Student: The target is the growth inhibitor PemK from Actinomycetota, with this sequence: MRGDVYQLRAPRDARGHEQQGRRFAVVVQADDFDMLSTWMVAPTSTSARPATFRPVIERDGTATRVLVEQTSAVDPTRLGEQVGRLSFEEQRAIDAALRLLLAL

The starting antibody Fv is: VH: QITLKESGPTLVKPTQTLTLTCTVSGFSVADLNIHWIRQPPGKALEWLGVIELGGRKVYNAAFMSRLTITKDNSKNQVVLTMNNMDPVDTATYYCARKDFDVQFFVYWGQGTLVTVSS VL: DIQMTQSPSSLSASVGDRVTITCKASQDIDDDLAWYQQKPGKAPKLLIYDASSRATGVPDRFSGSGYGTDFTFTISSLQPEDIATYFCQQDFLTPITFGQGTKLEIK

Structure prediction before any mutation:
């Protein structure tokens, strides 16, 4: 569902380098499209540079940035467990980022 | 400080329905994903399924036709229901929770042995 | 489903020995693998996660390595309290699956 937060597995590169930190995925598609074989999600990063289109959300007292510009389609069976849900304020910030990035 | 405890019958007859309850203390079950895992005597652990904090349920396909997992936030409990029990279902049943950071099972109940026999 | 195959199924070693247990996945699971210790009548205890990271409070004689399909768990210097069954677990795809275990005994 829109605003649900899932664990996102960070793949290692070909040299076995681990990506920084635990990452999450925020579902950004409308709920009416939950039946699709892929979901539109935006990844998070604790190390990403600040930007107006990268809203901060809180997970277990830890701030992380939602990389709305990196929204992509993923197979939901490859997402980890649901780890949370956006607050109303966090959802509004995601909505604002999407409007900005898509010139809506 | 979070604790999990399984409760329910220790003896069930074949064809009967098993109902087990996982009682959570020290944290709200509304914010947790609770897994059910069983271990037949002397055998490997078998994952049964999970109920996630948002209510999503994922079941092991081998059991999904007879398995239901539900959550009661007011009692801070998760309930496992398994229909049509068979002697091969004799096992120790655990409820378990992954650590938020580690994302593997750190928190386990003590387990409850359920014997299925005539 | 992803099958996890451990080797050996049982192992006998002396205090102070280096012990190695392997786990093989039937398909690539990246590093989404954990190692557990289970003593008789007890719930499992997490030792290693993400193939190589030690869980909090786990002694540094326990270690893990691997990526893809082949994983190794090592006890660098076996202690008497390490008598247990050890098993791996993948969490790459549902259903979550576990190895059949390696029973470790002290000579």

Tutor: Nothing here is measured; the structures and outcomes are all computed predictions.

Student: Numbering sequentially along the heavy chain (HC) and light chain (LC), the first round is LC Y49I. What happens?

Tutor: Predicted affinity is about the same. This framework tyrosine only grazes target R22, and isoleucine makes no lasting contact, so there seems little to lose. The starting sequence remains the working design, the best so far and the basis for the next comparison.

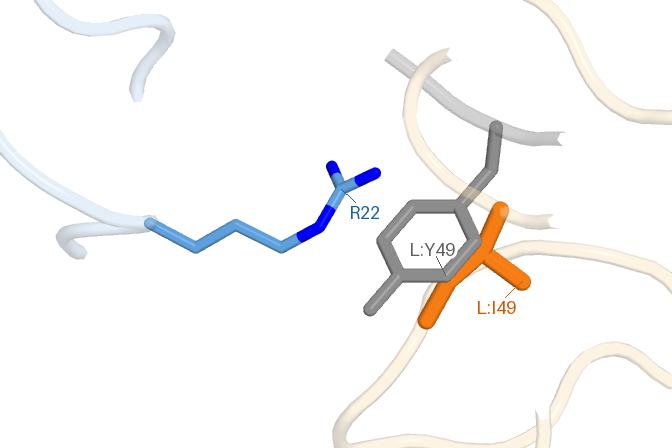
LC Y49I near target R22, with the old side chain gray, the new one orange and the target blue. Dashes in these pictures mark polar contacts in a single prediction; only those that persist from model to model count as bonds in the text.

Student: What about HC K98L?

Tutor: It is predicted to bind worse, so lysine stays. In CDR-H3, HC K98 lies against target E81 and forms a salt bridge with it. The leucine variant has no reliable pose, but a hydrocarbon side chain cannot replace that charge pairing, which is the likely cost.

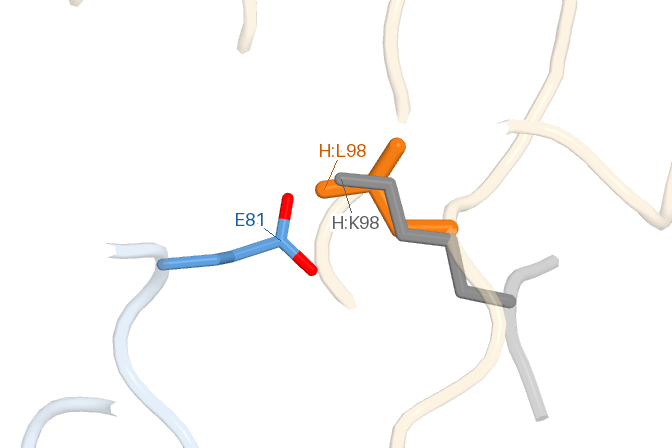
HC K98L beside target E81.

Student: And LC D32E?

Tutor: Predicted binding hardly changes, and the mutation is not kept. The CDR-L1 aspartate has no consistent target contact. Glutamate offers the same charge with a longer reach, but the variant's placement is too uncertain to say what it meets.

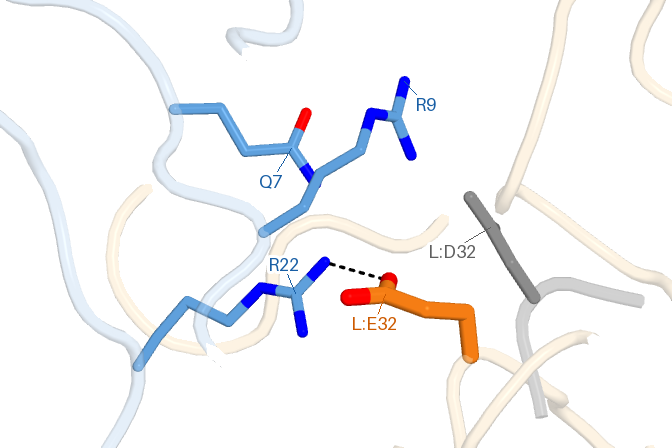
LC D32E with target Q7, R9 and R22.

Student: How does HC K98S with LC D30E fare?

Tutor: Predicted affinity is lower, and both are dropped. Serine is short and neutral, so it cannot supply the salt bridge to target E81, while LC D30 in CDR-L1 has no stable contact to lose. Losing lysine is again the likelier cause, though the mutations come together and the pose is uncertain.

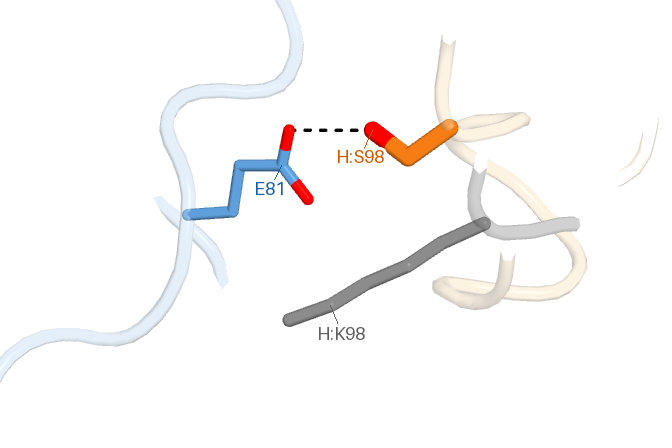
HC K98S beside target E81.

Student: What comes of HC D99E with LC L93N?

Tutor: The pair is predicted to bind better and becomes the working design. Neither position, in CDR-H3 and CDR-L3 respectively, holds a target contact before or after. The pose shifts: HC F100 settles against target F24, while HC D101 loses a backbone hydrogen bond to target R22 and HC Q103 leaves target Q7. The benefit may be indirect, through loop shape, and cannot be assigned to either mutation.

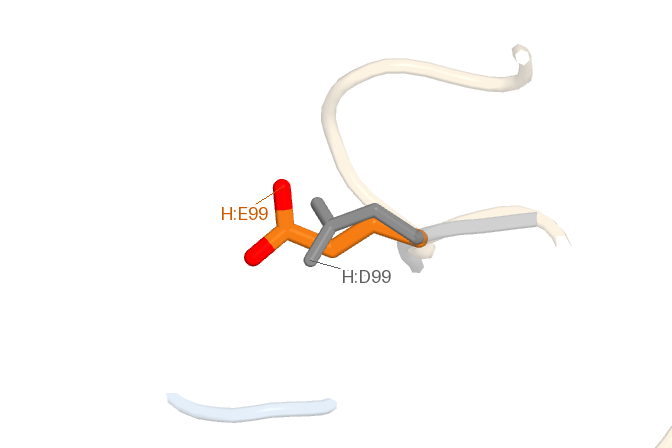
HC D99E, with the old binder laid onto the new pose and no target residue near enough to draw.

Student: What does HC L32H do?

Tutor: It is predicted to bind far more tightly, and it is carried forward. The CDR-H1 leucine makes no lasting contact, whereas histidine brushes target D60. A polar ring that can donate hydrogen bonds plausibly suits an acidic neighbor. Still, LC D91 loses a backbone hydrogen bond to target R9, and these contacts do not explain so large a gain.

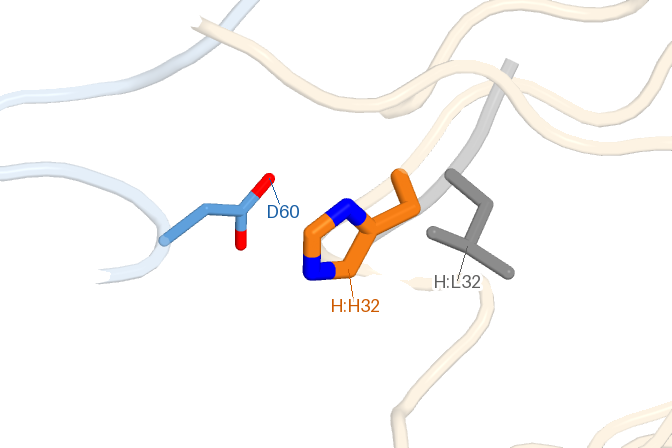
HC L32H near target D60.

Student: And HC L53F, in CDR-H2?

Tutor: That variant is predicted to bind more weakly, so leucine stays. Both side chains rest on target Q82, V83 and G84, where a loop runs into a strand, and LC D91 regains its bond to target R9. The contacts give no clear reason, though a rigid ring may fit this surface less well than a branched chain.

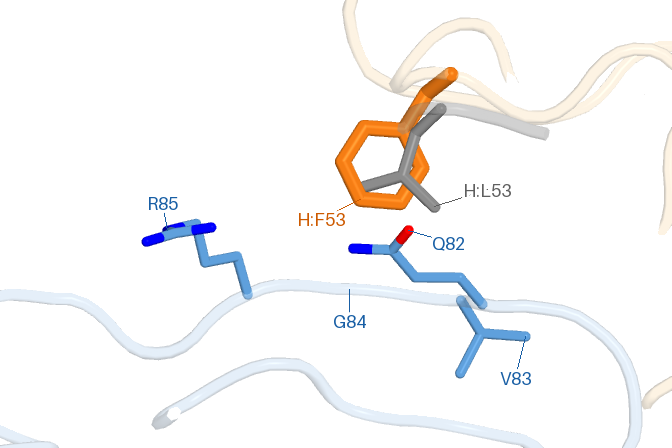
HC L53F with target Q82, V83, G84 and R85.

Student: What happens with HC E52R, next door?

Tutor: Predicted affinity is far lower, and glutamate is retained. It lies against target E81 and Q82 and hydrogen bonds to the latter's backbone. Arginine gains a salt bridge to target E81 but gives up that bond, and the pose shifts. HC H35, L53 and R56 lose contacts with target E81, V83 and G80, respectively. The new charge pair apparently cannot repay the disruption around it.

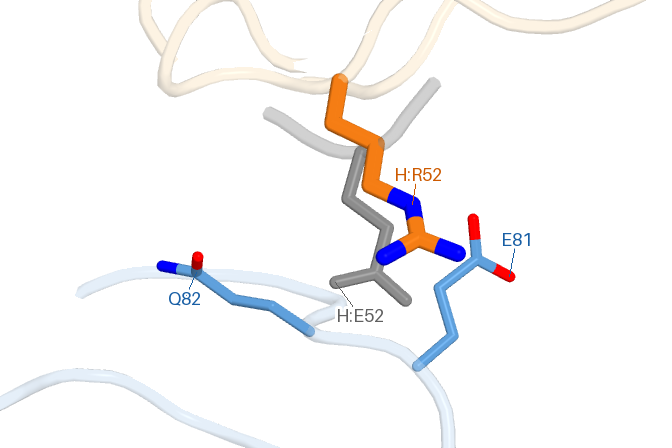
HC E52R beside target E81 and Q82.

Student: How about HC N33L with LC F92S?

Tutor: Together they are predicted to bind much worse, and neither is kept. HC N33 in CDR-H1 hydrogen bonds to target E81 and the backbone of target Q82. Leucine has no polar group for this and merely skims Q82. The pose moves, and HC E52 also loses its bond to that backbone. In CDR-L3, position 92 goes from no regular contact to grazing target R9. The lost amide is the likelier cause, though it is not isolated.

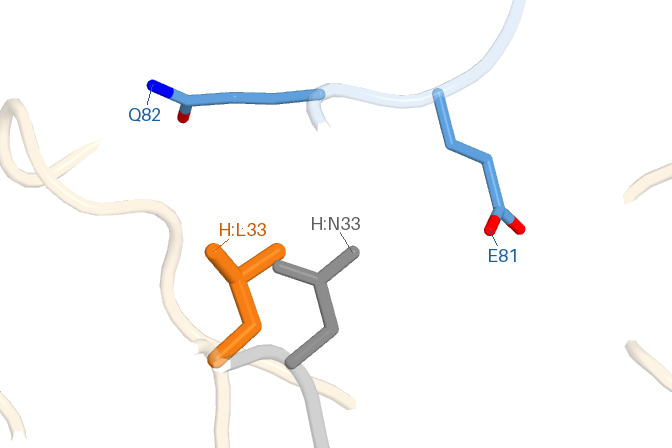
HC N33L beside target E81 and Q82.

Student: What does HC L53G give?

Tutor: Much weaker predicted binding, so the working design stands. Glycine has no side chain to cover target Q82, V83 and G84, and it may loosen the loop. HC F100 also loses a backbone hydrogen bond to target D60, although LC D91 gains one to target R9. Taken with phenylalanine, this suggests that the patch suits a medium-sized hydrophobic residue.

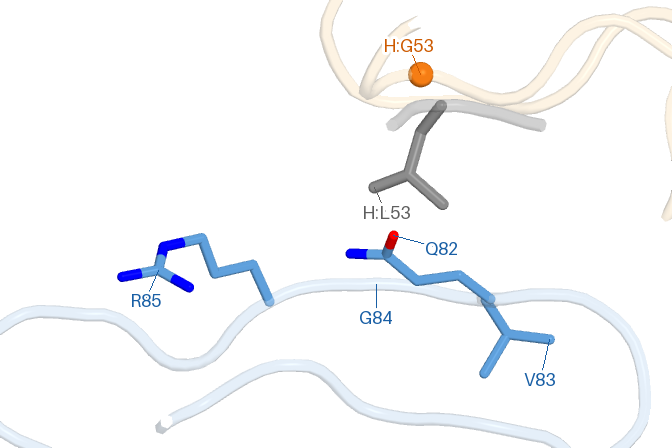
HC L53G with target Q82, V83, G84 and R85.

Student: And HC R97Y/Q103Y, both in CDR-H3?

Tutor: This variant is predicted to bind far worse and is set aside. HC R97 forms a salt bridge with target D60, whereas tyrosine there finds no lasting partner. HC position 103 trades packing against target F24 for target R9. The shifted pose brings some new contacts, but HC F100 comes away from target F24 and R59. Losing both the charge pair and that aromatic packing could explain the drop, and either mutation may contribute.

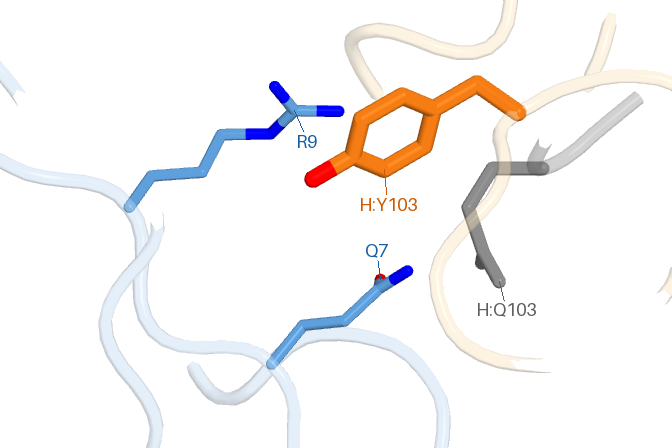
HC Q103Y with target Q7 and R9, the old binder laid onto the new pose.

Student: The next round combines HC V50R with LC N93D/I96Y. How does it fare?

Tutor: Predicted affinity is higher, and all three enter the working design. In CDR-H2, valine hardly reaches target E81, while arginine lies against it and forms a salt bridge. In CDR-L3, LC Y96 hydrogen bonds to the same glutamate and LC D93 lightly touches target R9, where neither predecessor holds a contact. HC Q103 gains a hydrogen bond to target Q7, though HC E52 and L53 lose packing with target E81 and V83, respectively. Surrounding the carboxylate with positive charge and donors probably helps, but no single mutation can take the credit.

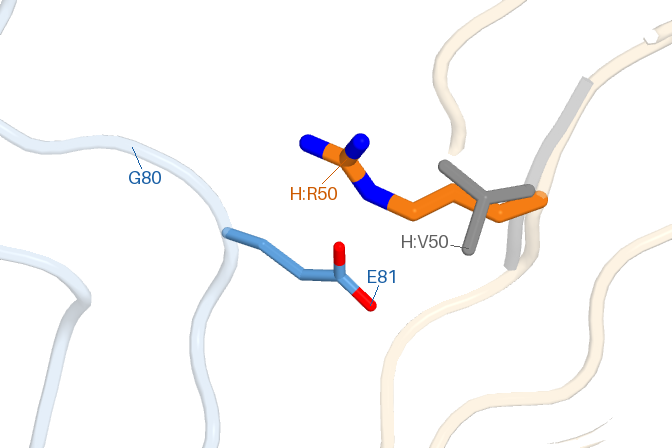
HC V50R beside target G80 and E81.

Student: What about HC R56L/V102E?

Tutor: The pair is predicted to bind much more weakly and is not kept. HC R56 in CDR-H2 hydrogen bonds to the backbone of target G80, and leucine loses that contact. In CDR-H3, position 102 goes from grazing target R23 to grazing target R22, while HC D101 loses its salt bridge and backbone hydrogen bond to target R23. HC E99 also comes near the like-charged target D60. These costs seem to outweigh a new salt bridge between LC D50 and target R22, though each mutation's share is unclear.

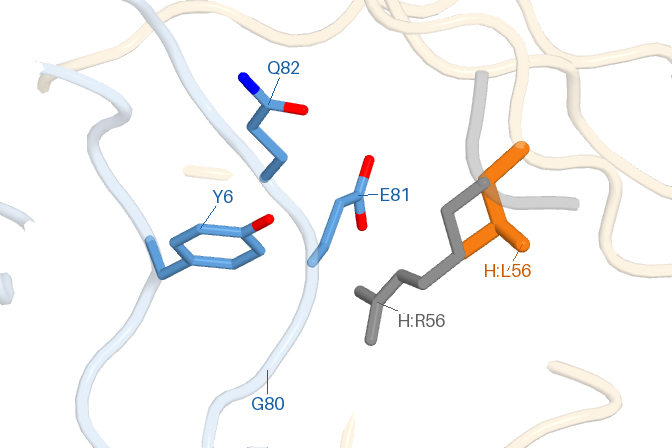
HC R56L with target Y6, G80, E81 and Q82.

Student: What does HC Q103Y do alone?

Tutor: Predicted affinity is far lower, so glutamine stays. It hydrogen bonds to target Q7 and rests on target F24. Tyrosine keeps the latter contact, presses against target E81 and V83, and hydrogen bonds to E81 and the target Q82 backbone. But the bond to Q7 goes, as does the hold of HC D101 on target R23. The bulky ring may make its own contacts at the expense of the rest of the loop.

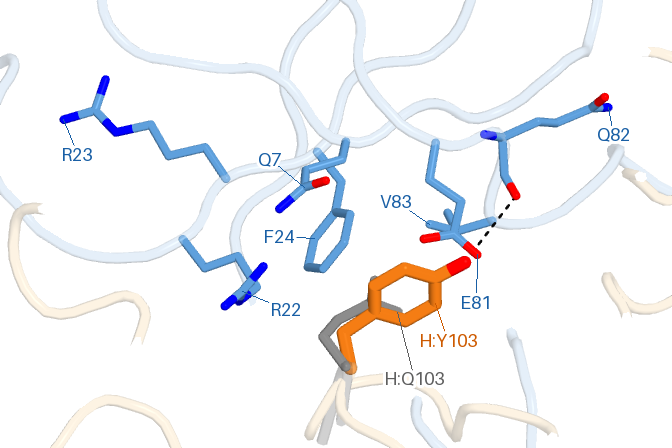
HC Q103Y among target Q7, R23, F24, E81, Q82 and V83.

Student: And HC N33R with LC D30E?

Tutor: That combination is predicted to bind far worse, and the working design is unchanged. No dependable pose emerges. LC D30 has no regular contact, so suspicion falls on losing the hydrogen bonds from HC N33 to target E81 and Q82. Arginine, like leucine, may be unable to stand in for a compact amide, though neither appears alone.

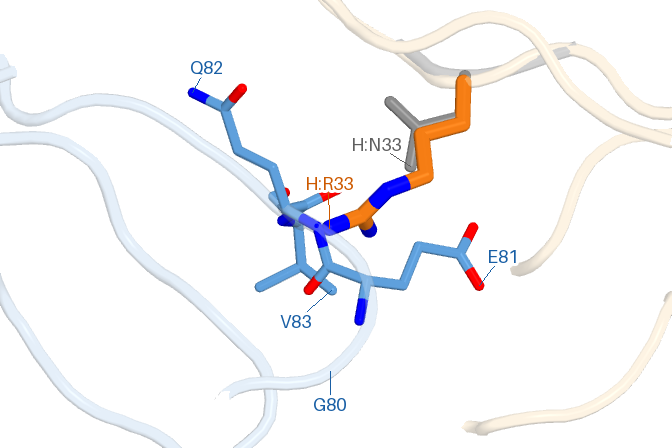
HC N33R with target G80, E81, Q82 and V83, the variant laid onto the earlier design's pose.

Student: How does HC L53F/G54Y with LC D30N turn out?

Tutor: It is predicted to bind much more weakly, and none of the three is kept. Phenylalanine retains leucine's contacts with target Q82 and G84 and adds target R85. Where glycine only skims Q82 and R85, tyrosine lies against both and hydrogen bonds to target D4 and R85. LC position 30 stays disengaged. Meanwhile HC E52 loses packing against target Q82, and HC R56 and D101 lose hydrogen bonds to target G80 and R23, respectively. Added bulk in CDR-H2 may displace more useful contacts than it creates.

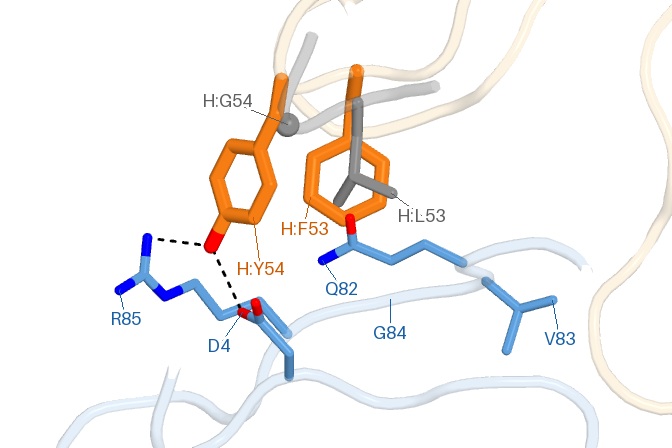
HC L53F/G54Y with target D4, Q82, V83, G84 and R85.

Student: Which design ranks best overall?

Tutor: The one carrying HC L32H/V50R/D99E and LC L93D/I96Y, which is predicted to bind far better than the start and has a confidently modelled interface. Its sequence is: VH: QITLKESGPTLVKPTQTLTLTCTVSGFSVADHNIHWIRQPPGKALEWLGRIELGGRKVYNAAFMSRLTITKDNSKNQVVLTMNNMDPVDTATYYCARKEFDVQFFVYWGQGTLVTVSS VL: DIQMTQSPSSLSASVGDRVTITCKASQDIDDDLAWYQQKPGKAPKLLIYDASSRATGVPDRFSGSGYGTDFTFTISSLQPEDIATYFCQQDFDTPYTFGQGTKLEIK

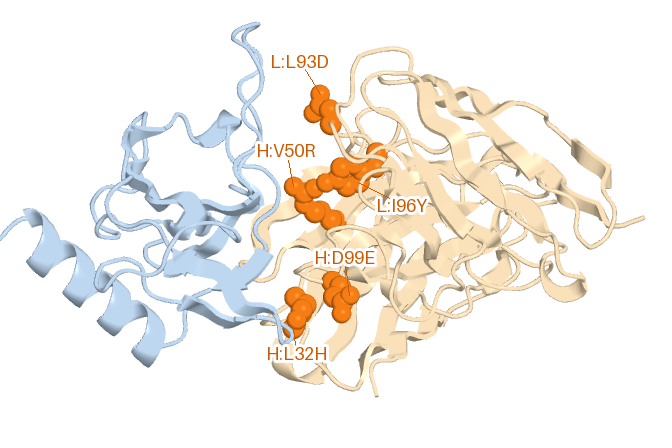
The whole final complex, with the target pale blue, the binder pale orange and side chains that differ from the start as orange spheres.

Student: So what does this target want from a binder?

Tutor: The predictions favor positive charges and hydrogen bond donors around target E81: salt bridges from HC R50 and K98, and hydrogen bonds from HC N33, HC H35 and LC Y96. Alongside, they favor polar side chains that engage the target backbone, HC N33 and E52 at Q82 and HC R56 at G80, with a medium-sized hydrophobic residue, HC L53, over target Q82 and G84.

Around target R59 and D60, they favor a polar ring at HC H32, a positive HC R97 paired with the aspartate, and an aromatic HC F100 that also reaches target F24 and V83. An acidic HC D101 meets target R23, and the slim amide of HC Q103 meets target Q7.

They disfavor removing the charge at HC 98, reversing it at HC 52, aromatic rings at HC 53 or 103, glycine at HC 53 and, less certainly, replacing HC N33. Extra contacts tend not to raise predicted affinity when they come at the cost of this polar network.